# Mutating a minibinder against a ribosomal subunit interface protein

The target was a ribosomal subunit interface protein from unclassified Candidatus Rokubacteria, or possibly one domain of it.

Target sequence: MAAIKIEFRGSGEGRALRARVSAQLTGLVDALEFRPTSVRATFTDENGPKGGNAFRCALEVRLPRRTAVHVEAVSTTPRLAFDGGLAKLERQLARVRDTARALKRRPKKYFVAKRALSP

Starting binder sequence: SELEDLLEKMAKKFGASEEDIKKGKKLVKKVEKESEKDREIVRKFLKELASDKELSKKEIKEIIKEIAKVNKNQNPAVSDVLDFILMVLENAL

Co-folded model of the target and the binder:
Amino acid sequence: MAAIKIEFRGSGEGRALRARVSAQLTGLVDALEFRPTSVRATFTDENGPKGGNAFRCALEVRLPRRTAVHVEAVSTTPRLAFDGGLAKLERQLARVRDTARALKRRPKKYFVAKRALSP
Amino acid sequence: SELEDLLEKMAKKFGASEEDIKKGKKLVKKVEKESEKDREIVRKFLKELASDKELSKKEIKEIIKEIAKVNKNQNPAVSDVLDFILMVLENAL
Repeated sequence: MAAIKIEFRGSGEGRALRARVSAQLTGLVDALEFRPTSVRATFTDENGPKGGNAFRCALEVRLPRRTAVHVEAVSTTPRLAFDGGLAKLERQLARVRDTARALKRRPKKYFVAKRALSP
Repeated sequence: SELEDLLEKMAKKFGASEEDIKKGKKLVKKVEKESEKDREIVRKFLKELASDKELSKKEIKEIIKEIAKVNKNQNPAVSDVLDFILMVLENAL
């Protein structure tokens, strides 16, 4: 199984949010046709010292032989930022899957046609 | 209440501290004020986990996956309880 790393920068979050993130990213990885080499979630408190409503969640999935998928979301709580980021990540990974499936369906017409046209 | 009793039984079964049990009970009280559908989501998981059935690590991991799937689209009160259950289960693994 790919390593899932969860990091909180600026302030830590409770164990319940970490459990949510871990469980939902594990479910995402289990559903992928590609086995990612790593998955990382990074939470940043973007507020000043008084606090506020700006929390960032960055999600990165590294895939073998492909460019890594990276998404970010900002929201009023870390949970909402994660939920928004996860939705973006799922959409991006679906695009990767759809592209890969389309390439598998392409017939090898050019190789057959080159042989037919040669000599 | 039924939900509080189930939460306490589940949390004790999986080795949660008394402090965590008190926090979990507070979270469940918020769900008791929600719709019947919302309460049933929580009740379903708590009944399964609080039962006398001994669950293997594989079975616990499957329940974690099910909770994570359900937990994507819930109101905050339900989501808080489901996150708490996930925390208790993951610590028990």

All structures and effects on binding described here come from computation, not from experiment.

## Contacts along binder helices 4 and 5

Round 1 tested N71D in binder helix 4, where the asparagine hydrogen-bonded to target R20, including through the backbone. The variant ranked far worse than the starting design and had no reliable bound pose. An aspartate beside an arginine looks attractive, but it lacks the amide's hydrogen-bond donor and is costlier to strip of water, either of which may have mattered.

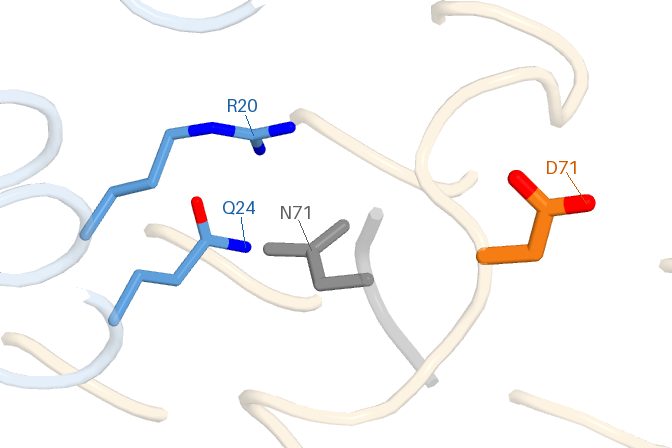
N71D near target R20 and Q24, overlaid on the earlier pose, with the old side chain gray, the new one orange and target residues blue. Here and below, any dashes link polar atoms that lie close in one sampled model; the description keeps to bonds found in a majority of the models.

Round 2 combined L86I/E90F in binder helix 5. The leucine had rested against target A19 and A23, and the glutamate against A19. The pair was predicted to impair binding severely, and the model could not place the binder with confidence. A β-branched isoleucine or a bulky ring might fit these alanines poorly, though neither was tested alone.

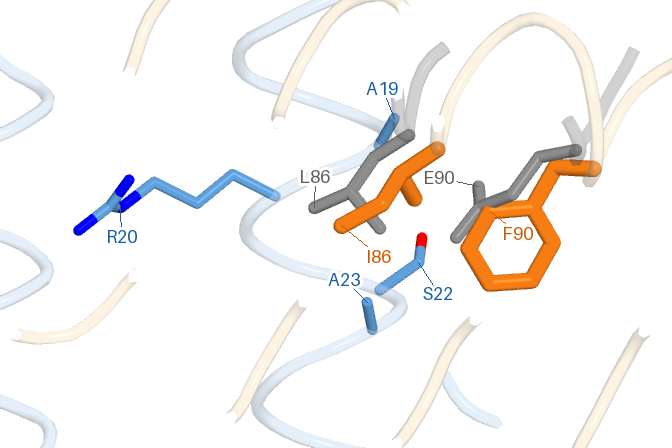
L86I/E90F with target A19, R20, S22 and A23.

In round 3, K72S replaced a binder lysine that formed a salt bridge with target E90. It ranked far lower, with no dependable pose. Serine is short and uncharged, so losing that bridge was the likely cost.

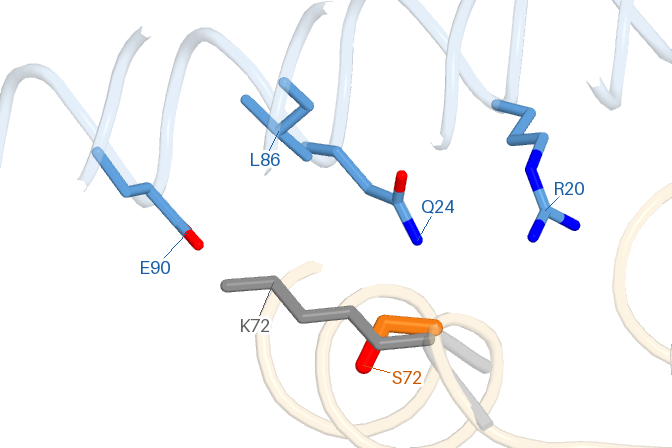
K72S overlaid on the earlier pose, near target Q24, L86 and E90.

Round 4 introduced M87Y/E90A. Binder M87 had lain against target R15 and A16, and binder E90 against A19. This design ranked worse. The tyrosine kept the methionine's packing and added a hydrogen bond to R15, while the alanine made no lasting contact. Lost packing on A19 may have outweighed the new bond, or the ring may itself have been a poor fit.

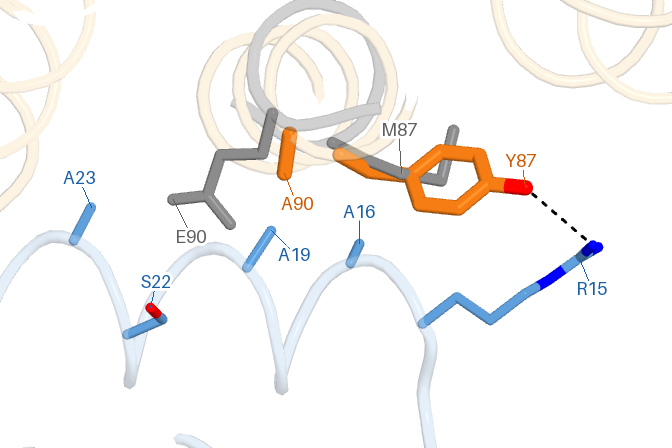
M87Y/E90A with target R15, A16 and A19.

Binder D83, mutated in round 5 as D83S, had packed against target A16 and R20 and formed salt bridges with R20 and R79. The serine variant ranked much lower, and its placement was uncertain. A carboxylate between these arginines probably anchored helix 5 in a way that a small neutral hydroxyl could not.

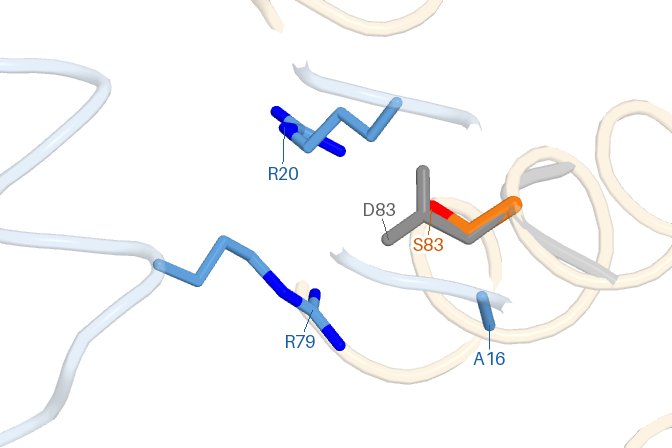
D83S overlaid on the earlier pose, with target A16, R20 and R79.

Round 6 made A68S, at a binder alanine that sat against target A23 and Q24 and shared a backbone hydrogen bond with Q24. Adding the hydroxyl was predicted to impair binding greatly, and no convincing complex emerged. The helices may approach too closely here to accommodate a polar group that needs a partner of its own.

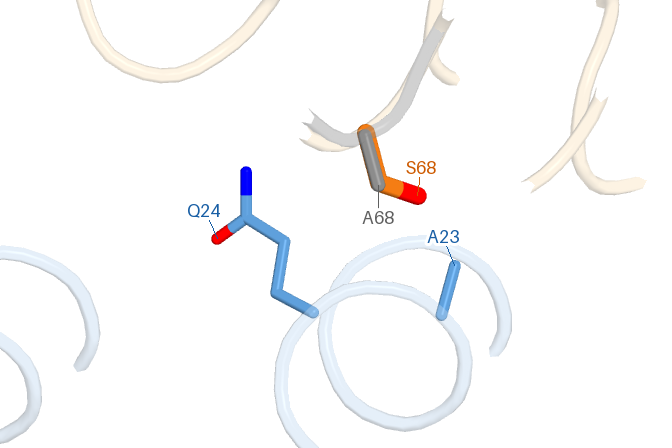
A68S overlaid on the earlier pose, beside target A23 and Q24.

## The margins of the contact patch

In round 7, S79F changed a binder serine that only grazed target R20 and R79. The result ranked far worse and lacked a trustworthy pose. Light contact need not mean spare room: the ring could have crowded the arginines that paired with binder D80 and D83.

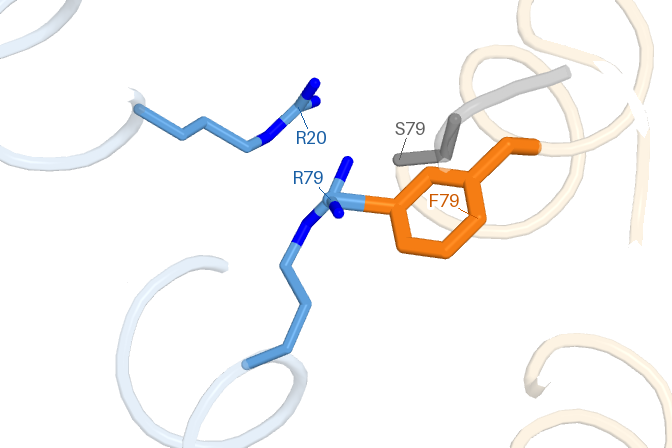
S79F with target R20 and R79.

Round 8 tried I64E in binder helix 4, where the isoleucine just brushed target A23. This too ranked much lower, with no well-defined complex. So faint a contact hardly explained the result, although a charge in place of a hydrophobic side chain might have disturbed the binder's own packing.

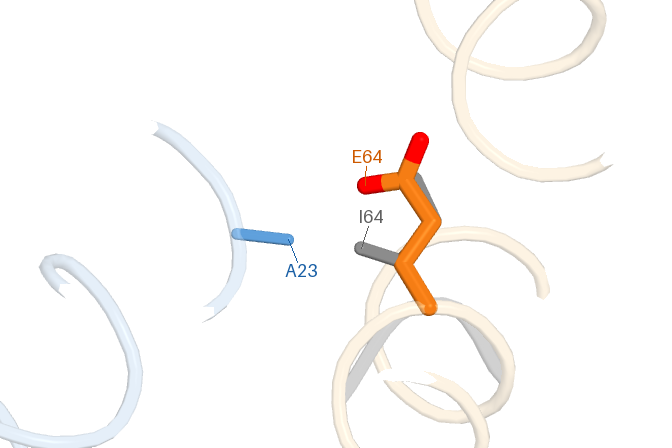
I64E overlaid on the earlier pose, near target A23.

Round 9 exchanged acid for amide with E90Q, at the binder position that packed against target A19. The mutation was predicted to improve binding, and the variant became the working design. Glutamine kept the packing and gained a hydrogen bond to the backbone of A19. It has the same reach as glutamate but can donate to a backbone carbonyl, which probably accounted for the gain.

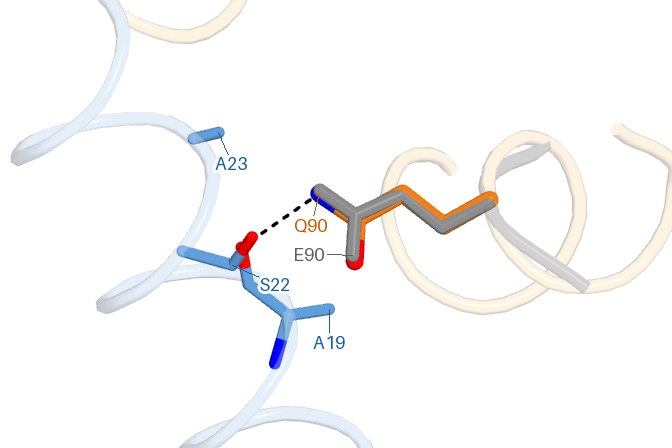
E90Q with target A19, S22 and A23.

## Facing the target helix from R15 to Q24

Round 10 added N71I/M87R to the working design, in which binder N71 had a backbone hydrogen bond with target R20 and binder M87 packed against R15 and A16. The variant ranked far lower and could not be placed reliably. Isoleucine removed a polar group beside R20, and arginine brought positive charge toward R15. Either could have been responsible.

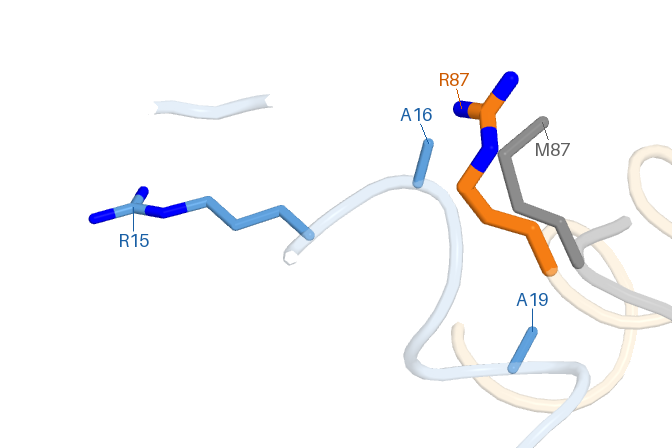
M87R with target R15, A16 and A19.

L86R/Q90N followed in round 11. Binder L86 had covered target A19 and A23, while Q90 packed against A19 and hydrogen-bonded to its backbone. A large impairment of binding was predicted, and the pose was uncertain. The arginine may have put charge on a nonpolar patch, and asparagine, one methylene shorter than glutamine, may have fallen short of the backbone.

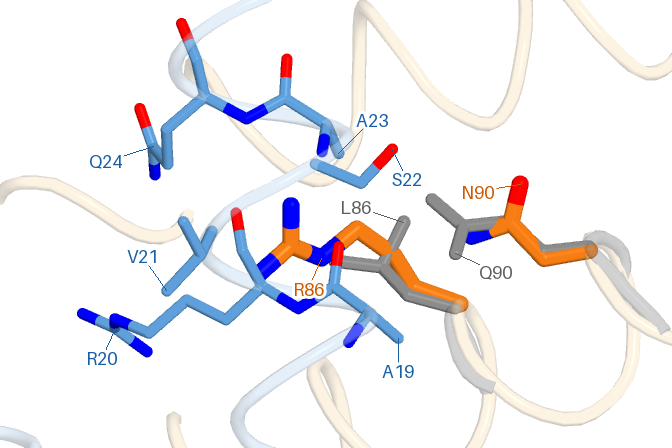
L86R/Q90N overlaid on the earlier pose, along target A19 to Q24.

Round 12 paired F84R/Q90R. Binder F84 had only skimmed target A16, whereas Q90 held its packing and hydrogen bond at A19. The double mutant ranked far worse, again without a credible pose. Extra positive charge plausibly suited this arginine-rich surface badly, and losing the phenylalanine could also have loosened the binder's core.

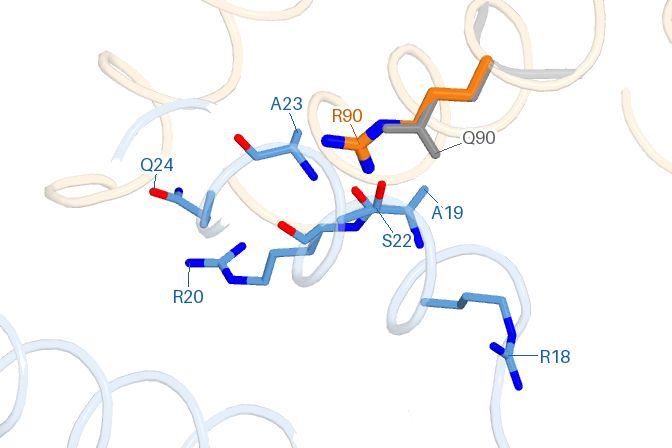
Q90R overlaid on the earlier pose, near target R18, A19, R20 and S22.

## Charged and polar positions around the interface

Round 13 brought in K72R/P76E. In the working design, binder K72 lay against target Q24 and formed a salt bridge with target E90, and binder P76 made glancing contact with target R79. The variant ranked higher, so both mutations joined E90Q in the working design.

R72 preserved the lysine's contacts and also packed against target L86, while E76 still only grazed R79. The broader guanidinium group offered a plausible explanation, but a negative charge near R79 or the removal of proline could also have helped. The round did not separate these effects.

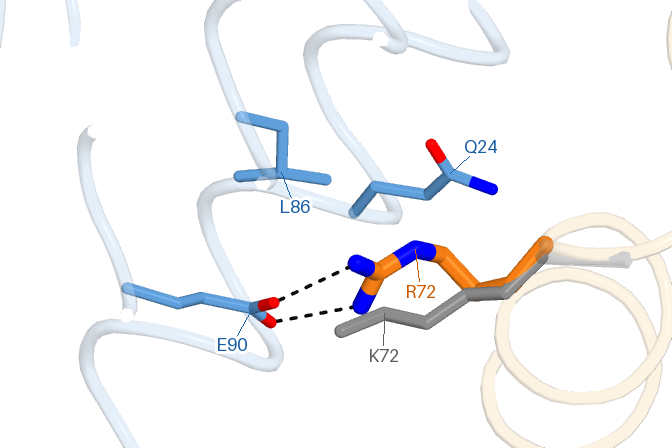
K72R with target Q24, L86 and E90.

Round 14 tested E54K/E66N, in a binder loop and in helix 4 respectively. Neither glutamate had any persistent contact with the target. The ranking was essentially unchanged, and the mutations were not kept. The new residues also made no lasting contacts, which probably explained why these changes of charge mattered so little.

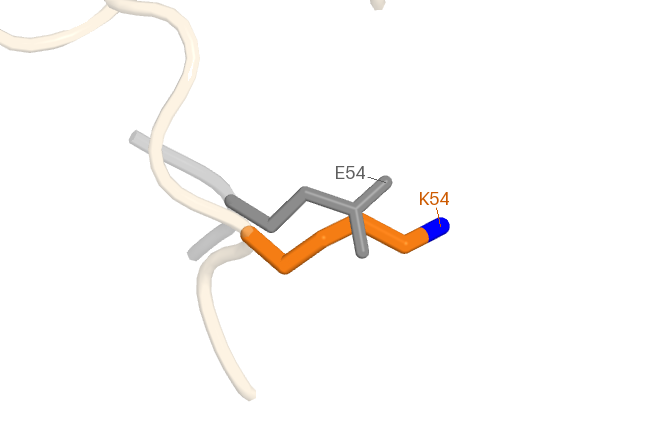
E54K, with no target residue near enough to be drawn.

In round 15, N71D was combined with I85L. Binder N71 was hydrogen-bonded to target R20, and binder I85 had no stable contact with the target. The design ranked much worse.

Neither new residue held on to the target. Binder R72 lost target Q24, L86 and E90 and instead lay against the like-charged R20, to which binder S79 now hydrogen-bonded. Given round 1, the aspartate was the likelier cause of this rearrangement, though I85L may have contributed.

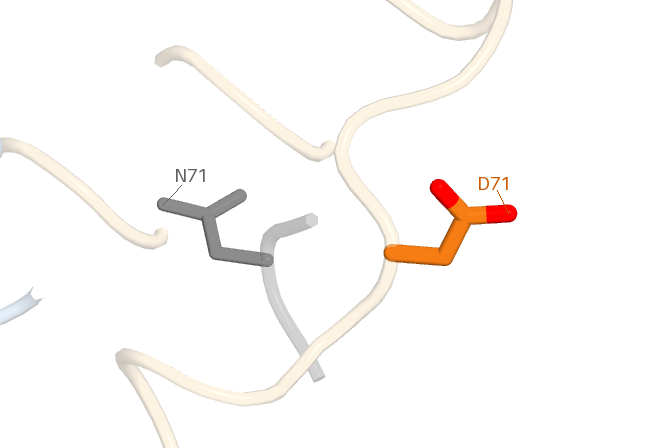
N71D, with the earlier binder overlaid on the new pose and no target residue near enough to be drawn.

Round 16 changed neighboring binder residues with N71V/R72S. The asparagine had hydrogen-bonded to target R20, and the arginine had packed against target Q24 and L86 and paired with target E90. The variant ranked lower.

V71 merely packed against R20, while S72 hydrogen-bonded to target R20, Q24 and D83. Binder L86 also traded its contact with target A19 for one with R20. The serine's new bonds apparently did not make up for the lost salt bridge and asparagine bonds, in keeping with the earlier substitutions at both positions.

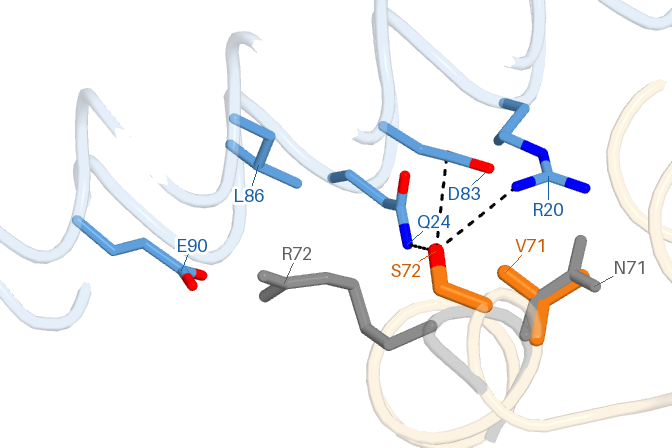
N71V/R72S with target R20, Q24, D83, L86 and E90.

Round 17 made D20E/E76L. D20, in binder helix 2, formed a salt bridge with target R15, and binder E76 lightly touched target R79. The pair was predicted to impair binding sharply, and the working design stayed as it was.

E20 retained the bridge, and L76 still grazed R79. Binder S79 gained hydrogen bonds to target R20 and R79, and binder K23 no longer sat near the like-charged R15. These contacts did not explain the drop. Removing negative charge near R79 was one possibility, but the mutations were not tested separately.

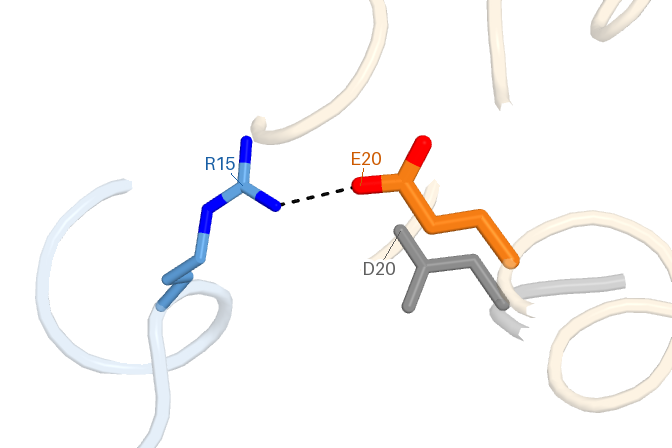
D20E with target R15.

## What the predictions favor at this site

The best design carried K72R/P76E/E90Q. It ranked far higher than the starting design, and its interface was predicted with confidence.

Final binder sequence: SELEDLLEKMAKKFGASEEDIKKGKKLVKKVEKESEKDREIVRKFLKELASDKELSKKEIKEIIKEIAKVNRNQNEAVSDVLDFILMVLQNAL

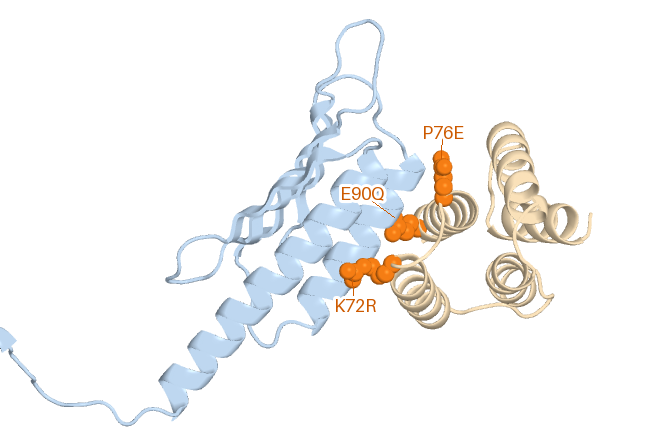
The whole final complex, with the target pale blue, the binder pale orange and side chains that differ from the start as orange spheres.

The predictions favored a binder that met the target's arginines with acids and covered its alanines with closely fitting nonpolar side chains. Binder D83 bridged target R20 and R79, supported by binder D80 at R79 and D20 at R15. Binder A68 fitted against target A23 and Q24, binder L86 against A19 and A23, and binder M87 against R15 and A16. Of these positions, only 68 and 83 were tested alone, and neither tolerated serine.

Around that center, the favored binder residues were a neutral asparagine at 71 for target R20, a glutamine at 90 to reach the backbone of target A19, and a long basic side chain at 72 for target E90. Arginine at 72 did best, though it was introduced together with glutamate at 76.

The predictions argued against bulk at binder position 79, an acid at 64 or 71, and shortening the side chain at 72. With less certainty, since these came in pairs, they also disfavored arginine at binder positions 84, 86, 87 and 90, near an already positive surface. Added hydrogen bonds were not enough in themselves, as several variants gained them and still ranked lower.